# Substitutions in an antibody Fv against a pullulanase

The target was a pullulanase from Succinivibrionaceae, possibly a single domain of the enzyme.

Target sequence: MNSTKKMMITSVAAVFLLSSCSSNNAPVASLVPGGFSINEKAVYLRGEMNDYEVSESYRLRKDDEDTYCTVATLRADWAPYKFKFADADWSDGSNFGYRNPPGILHEGSAPVELSANSKFEEISFYPKSDGVYRFCLIKDDNRFFASVQKTSHRSLLSMAQLMKLSKAN

The modelled site comprised a helical stretch near the C terminus and the adjacent strands and loops.

Starting Fv: VH: EVQLQESGPGLVKPSQSLSLTCTVTGYSIADFLSGNWLRQLPGNKLEWMGYILVFDIPLYNPSLKRRISITRDTSKNQFFLQLNSVTTEDTATYYCARSTFLDYFIKWYWGQGTSVTVSS VL: DIQMTQTTSSLSASLGDRVTISCRASQDIDEDLNWYQQKPDGTVKLLIYYADNLESGVPSRFSGSGSGTDYSLTISNLDQDDIATYFCQQDEDYPLTFGGGTKLEIK

Folding the sequences together gives this model.
Amino acid sequence: MNSTKKMMITSVAAVFLLSSCSSNNAPVASLVPGGFSINEKAVYLRGEMNDYEVSESYRLRKDDEDTYCTVATLRADWAPYKFKFADADWSDGSNFGYRNPPGILHEGSAPVELSANSKFEEISFYPKSDGVYRFCLIKDDNRFFASVQKTSHRSLLSMAQLMKLSKAN
Amino acid sequence: EVQLQESGPGLVKPSQSLSLTCTVTGYSIADFLSGNWLRQLPGNKLEWMGYILVFDIPLYNPSLKRRISITRDTSKNQFFLQLNSVTTEDTATYYCARSTFLDYFIKWYWGQGTSVTVSS
Amino acid sequence: DIQMTQTTSSLSASLGDRVTISCRASQDIDEDLNWYQQKPDGTVKLLIYYADNLESGVPSRFSGSGSGTDYSLTISNLDQDDIATYFCQQDEDYPLTFGGGTKLEIK
């Protein structure tokens, strides 16, 4: 175990984490190859940050068991950013929006529960500062949740390095 | 040895677009973490302009107000800068650079630099 | 944005001297600070990463120190090849930012 590596990364508490985000300032950068799909349909981050564009750059990818993430650059002075997780065709079963209003996320908020059969239930996210933000869809049995968390330069490069190593396997 | 080399026109007229190419040798850009563009403005003012990440996700300096686009072509082992609607204030030496991440350390390796003048 | 300040823009010294170049961040950058050497021909090389780690191939007479908001580059036994402009850079948060540079000249 490379305790120096863990100690250097885990001393940063301002990064994205699952239910265990409080330990050792660790950014969670657990990535695996392959995109997230529902009923053989790729699922993307689609919202005001990318003009709802379908792009491989915004495809959700496995970050941990039952957690699928991508990143986007946001500006605080353009808040809020409305978004959903959806396939290219906004298909029933793979069109994720908030289950219960108001569908609002702030930095540090608890995850928002999603419906996979959304029509117009966009989540609104309020970044406090300019930067790169990690958008995650979290699956818990038959329930889905959305979370958004700011990432640091070091945490982003750490995530990218892990994904590069996974691709080489 | 990994090497980065900038290329493109040295003179661009105001209101046009500036296009630069970073050619990488000794390493596949499909496998690098990030390809960056930087510039040195008059008065030793270094500015990070943005990057393109390993998943083709760009991040740009807000100061460039969506005038900037960074892309890559892994088949040519190149990445590119486009800066739209240039003014004389965009006169600078432009550098490409790559970032590495090893044992939790971030390191930067710069290209050679290319001078660009924006003038009528 | 994190502002990086090098208050000394120009520094003159003699061969064999020990010089110290300072860099201050507007907020704590958790030692995410690099030092670069820019030669007169415009080439830029990494000297120090993560505040005090010497890059491979850089002479041991270069050293870095500091924490929080205050950082320093020290060049011992100054050599003719050290005539350059020295920049600090934070890579803690976006946008990534640089100090204004310190030009080192030999008397």

All structures and changes in binding were computed, and none was checked by experiment. Binder residues carry H: (heavy) or L: (light), while target residues have no prefix. Numbering is sequential along each chain.

## Variant 1: H:L59→Q

H:L59→Q made a CDR-H2 leucine polar. Its original contacts were unknown, since the starting Fv could not be placed reliably on the target. With that Fv as the incumbent, the substitution lowered predicted affinity. The variant's placement was also uncertain, leaving no structural explanation.

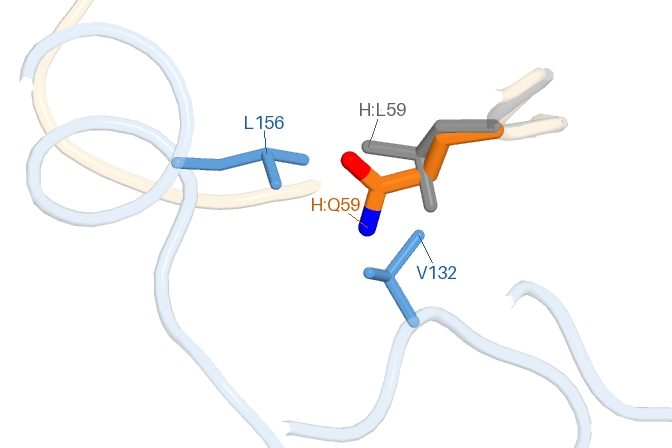
H:L59→Q near target V132 and L156, with the old side chain gray, the new one orange and the target blue. These views use one predicted model apiece and draw its polar contacts as dashes; a bond that most other predictions lack is treated as absent in the text.

## Variant 2: H:V54→I, H:Y104→G

H:V54→I enlarged a CDR-H2 side chain, and H:Y104→G removed a CDR-H3 ring; neither position had known contacts. With these, the modelled binder appeared to bind less tightly. No dependable pose emerged to show why.

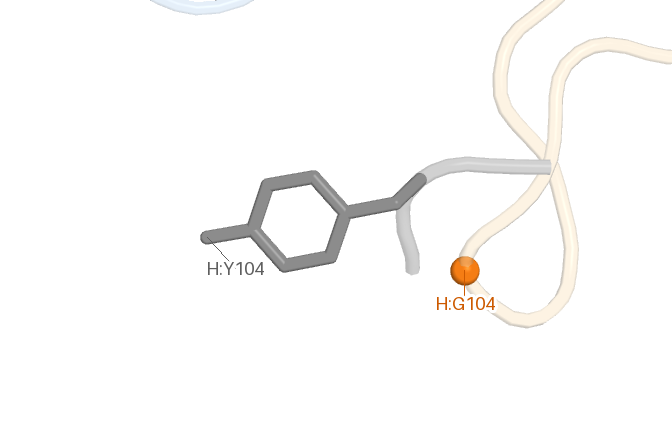
H:Y104→G, with no target residue near enough to draw.

## Variant 3: H:L33→F, H:F101→Y, L:Y50→W, L:E92→Y

These substitutions put larger, aromatic side chains into CDRs H1, H3, L2 and L3 of the still unplaced Fv. This binder was predicted to bind more weakly than the incumbent. Its docking remained unresolved, as did the cause.

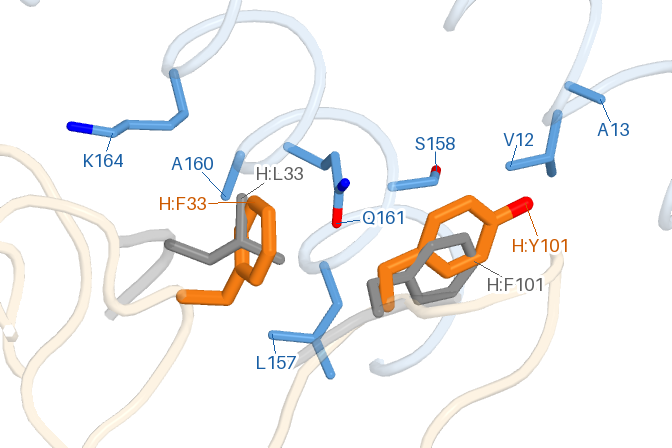
H:F101→Y and H:L33→F with target residues including L157, S158, A160 and Q161.

## Variant 4: L:E31→D, L:Y94→F

L:E31→D shortened a CDR-L1 acid, and L:Y94→F removed a CDR-L3 hydroxyl, both without established partners. Together they improved predicted affinity, and the variant became the incumbent.

A credible pose now appeared, with L:F94 against V132, H153 and L156, while L:D31 had no consistent contact. That largely nonpolar patch may suit a ring with no hydroxyl to bury, although neither substitution was tested alone.

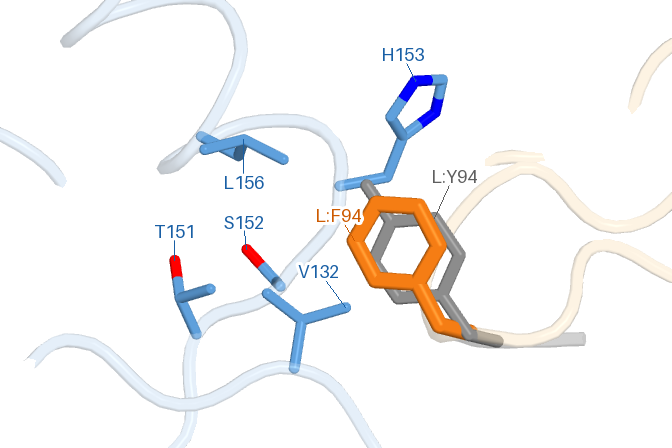
L:Y94→F with target V132, T151, S152, H153 and L156.

## Variant 5: H:L33→A, H:V54→I, H:W108→D, L:L96→V

H:L33 had rested on L157, A160 and Q161, and H:V54 on A160 and K164. H:W108 in CDR-H3 had grazed H153, which L:L96 in CDR-L3 packed against. Relative to the incumbent, the four substitutions sharply lowered predicted affinity. The pose became unreliable, perhaps because three hydrophobic side chains along the helix shrank at once.

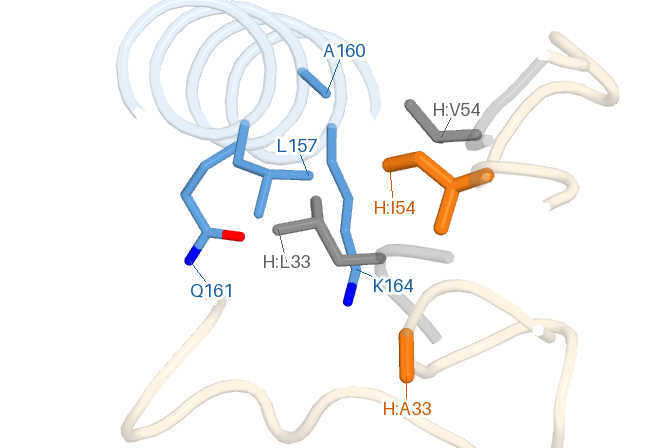
H:V54→I and H:L33→A on the earlier pose, with target L157, A160, Q161 and K164.

## Variant 6: H:F32→Y

H:F32→Y added a hydroxyl to a CDR-H1 ring that had only brushed K164. With it, the modelled binder appeared to bind more tightly and became the incumbent. H:Y32 still just skimmed K164, and a backbone hydrogen bond between L:D91 and H153 disappeared, so the contacts did not explain the gain.

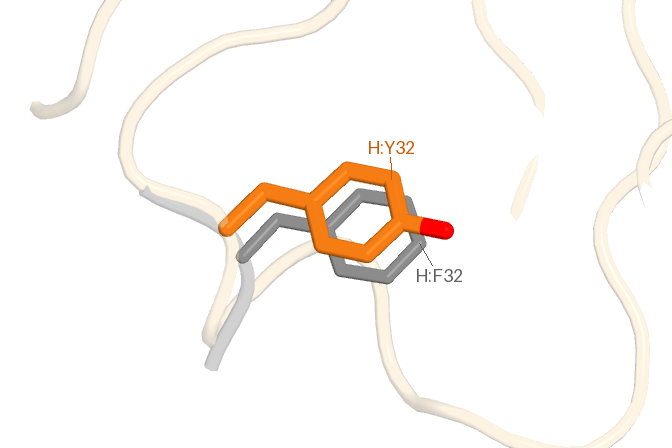
H:F32→Y, with no target residue within drawing range.

## Variant 7: H:V54→L

H:V54→L lengthened the side chain lying against A160 and K164. This binder was predicted to bind more weakly than the incumbent. H:L54 kept only K164, the pose moved, and H:Y51 lost its hydrogen bond and packing with H153. Leucine may have fitted less well beside A160 than the compact valine.

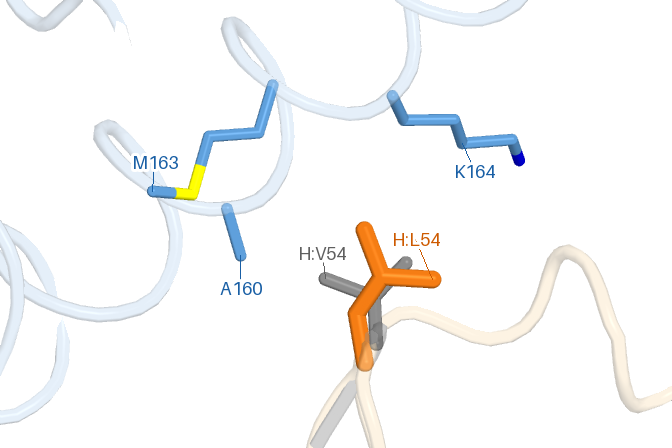
H:V54→L with target A160, M163 and K164.

## Variant 8: H:F101→Y, H:I106→T

In CDR-H3, H:F101 had covered R154, L157, S158 and Q161, with a backbone hydrogen bond to Q161. H:I106 had nestled against H153, R154 and L157. Introduced together, the substitutions severely compromised predicted affinity. No trustworthy pose remained. Both brought hydroxyls into the packing around L157, a plausible cost that this pair could not apportion.

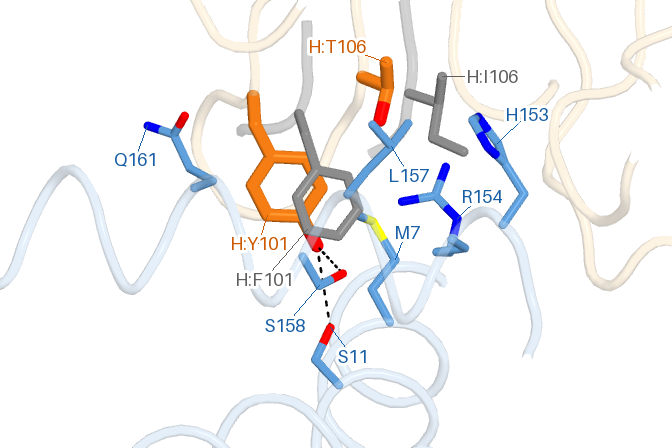
H:F101→Y and H:I106→T with target residues including H153, R154, L157 and Q161.

## Variant 9: L:D32→W

L:D32→W replaced a CDR-L1 aspartate that had formed a salt bridge with R154. With the incumbent as the baseline, it greatly lowered predicted affinity. The Fv could no longer be placed reliably. Tryptophan probably both forfeited the charge pairing and crowded the arginine.

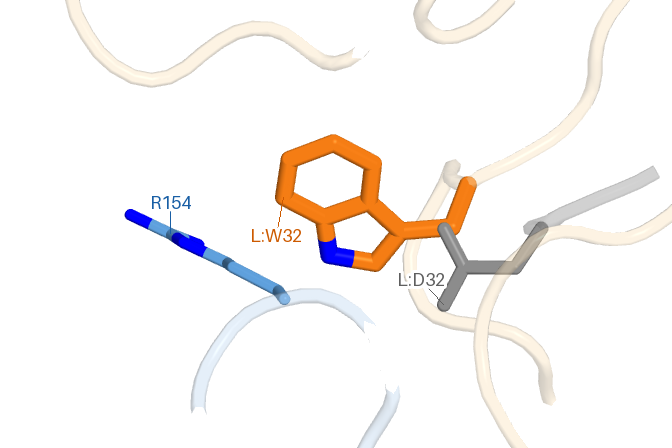
L:D32→W with target R154.

## Variant 10: H:I106→T, L:D32→E

H:I106→T altered the residue packed against H153, R154 and L157, while L:D32→E lengthened the acid paired with R154. With both, the modelled binder appeared to bind far less tightly. Its pose was indeterminate. Glutamate preserved the charge, making lost isoleucine packing the likelier cause, though this variant did not isolate it.

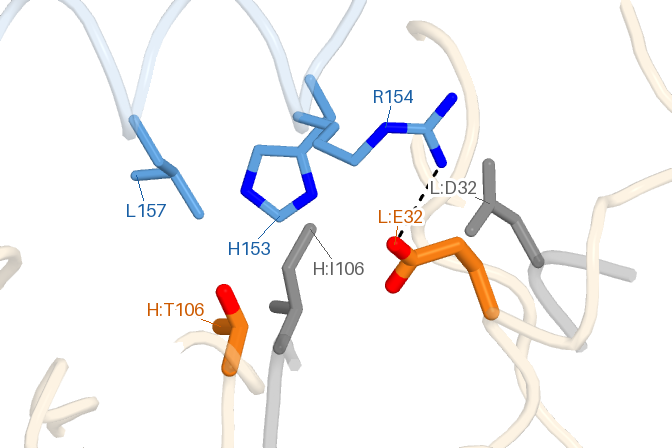
H:I106→T and L:D32→E with target H153, R154 and L157.

## Variant 11: H:F101→Y, H:F105→K, L:D32→E, L:F94→V

H:F101 had lain along the helix, H:F105 had grazed R154, and L:D32 had paired with that arginine. L:F94 had covered V132, H153 and L156. This binder was predicted to bind much more weakly than the incumbent. It lacked a dependable pose. A positive charge near R154 and removal of the L:F94 ring were both plausible contributors.

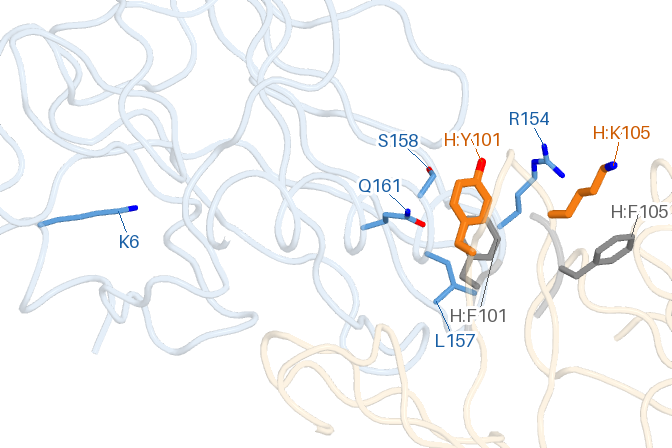
H:F101→Y and H:F105→K with target residues including R154, L157, S158 and Q161.

## Variant 12: H:L53→F, H:P58→T

In CDR-H2, H:L53 had packed against L156, and H:P58 had made glancing contact with S57 and Y58. The two substitutions gave an improved predicted affinity and were carried forward.

H:F53 stayed on L156, and H:T58 formed a backbone hydrogen bond with T73. As the Fv repositioned, H:F55 traded R61 for S57, H:L59 reached G131, and framework H:R66 met R75. H:Y51 lost its hydrogen bond and packing with H153. Replacing proline frees a backbone NH and relaxes the loop, which may have helped, as might the larger ring.

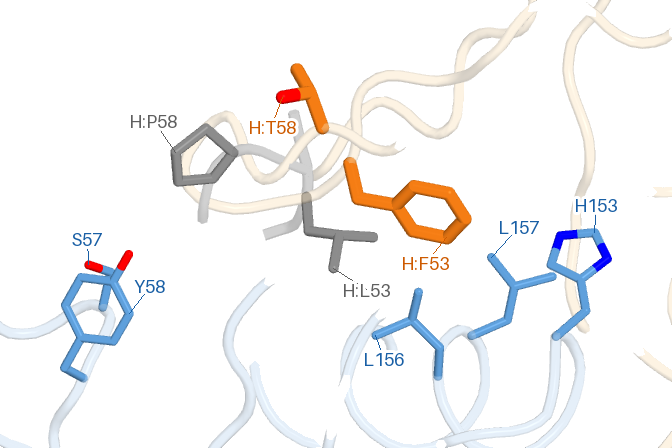
H:L53→F and H:P58→T with target S57, Y58, H153, L156 and L157.

## Variant 13: H:I106→T

H:I106→T now came alone, replacing the isoleucine seated against H153, R154 and L157. Relative to the incumbent, it steeply lowered predicted affinity. The pose again became uncertain. Threonine shares isoleucine's β-branching but is shorter and polar, suggesting that this position needed nonpolar bulk. That could also account for variants 8 and 10.

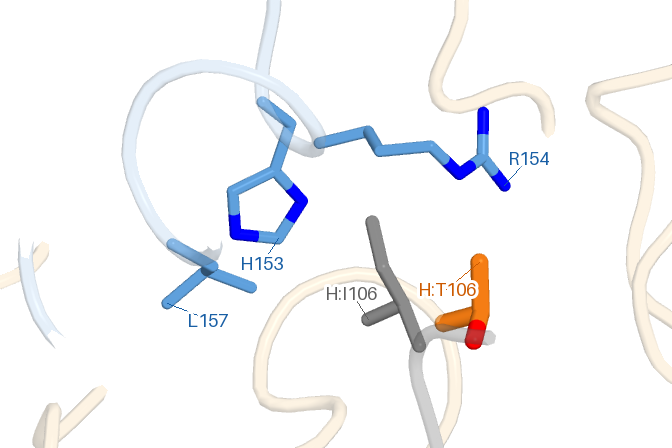
H:I106→T on the earlier pose, with target H153, R154 and L157.

## Variant 14: H:Y51→F

H:Y51→F removed the hydroxyl from a CDR-H2 ring resting on L156. With it, the modelled binder appeared to bind more tightly and became the incumbent. H:F51 contacted both V132 and L156, H:F55 regained R61, and H:L59 reached D130. Having lost H153 as its partner in variant 12, the hydroxyl had probably become costly to bury.

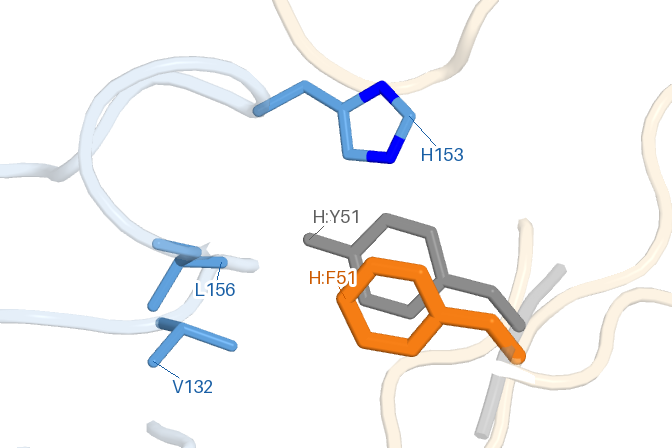
H:Y51→F with target V132, H153 and L156.

## Variant 15: H:S34→M, H:I57→L, H:F105→E, L:D32→E

H:S34 in CDR-H1 had scarcely reached H153 and L157, and H:I57 in CDR-H2 had skimmed V71, T73 and V132. H:F105 had no persistent contact by then, while L:D32 paired with R154. This binder was predicted to bind more strongly than the incumbent and replaced it.

H:M34 packed against H153, L156 and L157, and H:L57 against V132. Both H:E105 and L:E32 formed salt bridges with R154. H:Y32 gained A160, while the R61 and D130 contacts added in variant 14 lapsed. Fuller hydrophobic packing and a second acid at R154 were likely benefits, but their shares were unknown.

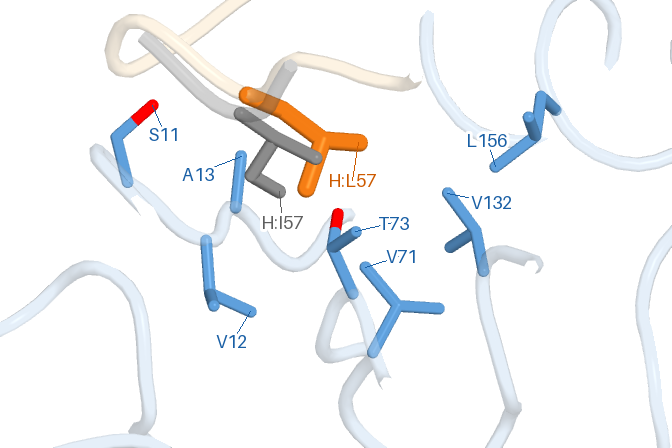
H:I57→L with target residues including V71, T73, V132 and L156.

## Variant 16: H:G35→L, H:F101→Y

H:G35 in CDR-H1 had no regular target partner, and H:F101 lay on R154, L157 and S158. With both substitutions, predicted affinity was roughly conserved, and the incumbent stayed. H:L35 found no lasting contact, while H:Y101 covered L157, S158 and Q161. Unless the effects cancelled, tyrosine was tolerated here, making it a less likely cause of the earlier losses.

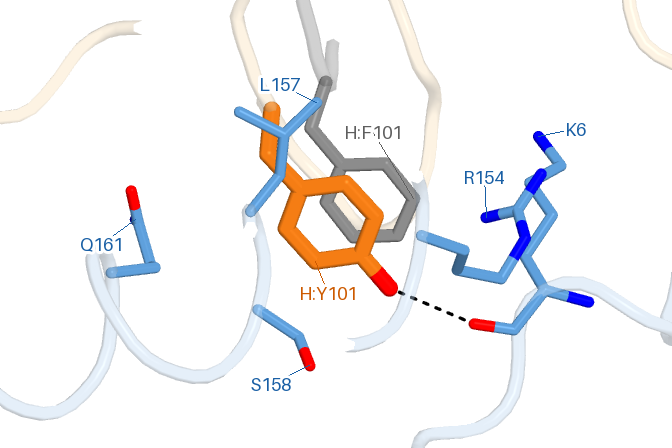
H:F101→Y with target residues including R154, L157, S158 and Q161.

## Variant 17: H:L57→D

H:L57→D put an acid where leucine had packed against V132. With the incumbent as the baseline, it greatly lowered predicted affinity. H:D57 merely brushed Y58 and T73, and the Fv moved. H:M34 lost H153, H:F53 lost L157, and H:R66 lost R75, although new packing formed at M163, R154 and K150. Stripping water from a carboxylate beside V132 was probably too costly.

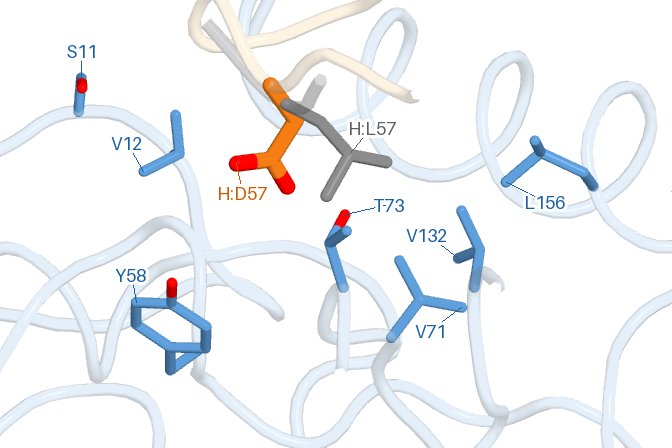
H:L57→D with target residues including Y58, V71, T73 and V132.

## The resulting design

Variant 15 was the overall best, with a confidently modelled interface and far stronger predicted binding than the start. It carried H:F32→Y, H:S34→M, H:Y51→F, H:L53→F, H:I57→L, H:P58→T, H:F105→E, L:E31→D, L:D32→E and L:Y94→F.

Final Fv: VH: EVQLQESGPGLVKPSQSLSLTCTVTGYSIADYLMGNWLRQLPGNKLEWMGFIFVFDLTLYNPSLKRRISITRDTSKNQFFLQLNSVTTEDTATYYCARSTFLDYEIKWYWGQGTSVTVSS VL: DIQMTQTTSSLSASLGDRVTISCRASQDIDDELNWYQQKPDGTVKLLIYYADNLESGVPSRFSGSGSGTDYSLTISNLDQDDIATYFCQQDEDFPLTFGGGTKLEIK

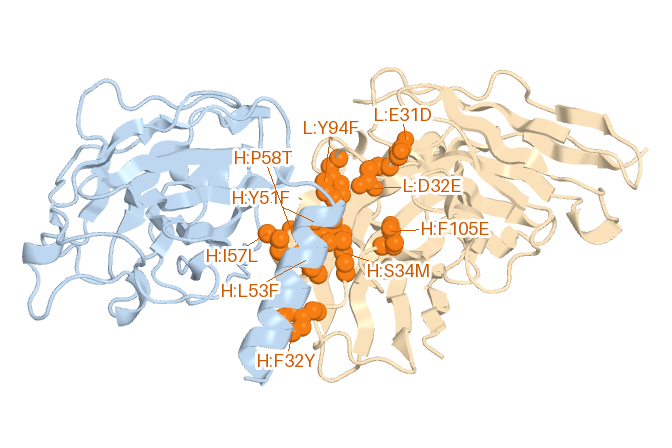
The final complex, with the target pale blue, the binder pale orange and the substituted side chains as orange spheres.

## What the target wanted

The predictions favored hydrophobic coverage of the helix around H153, L156 and L157, supplied by aliphatic H:M34 and H:I106 and aromatic H:F51, H:F53, H:F101 and L:F94. H:L57 and H:L59 extended that surface onto V132, and H:Y32 covered A160, M163 and K164.

Around this core, the favored design paired acids with target bases: H:E105 and L:E32 with R154, and L:D93 with K150. H:R66 bridged to D77 and D130, despite the like charge of nearby R75. H:S99 and L:D91 hydrogen-bonded to H153, and H:T58 made its backbone bond with T73.

The single substitutions argued most strongly against a small polar residue at H:106, an acid at H:57 and a bulky neutral ring at L:32. The predictions also preferred valine to leucine at H:54, and phenylalanine to tyrosine at H:51 once the hydroxyl had lost its target partner.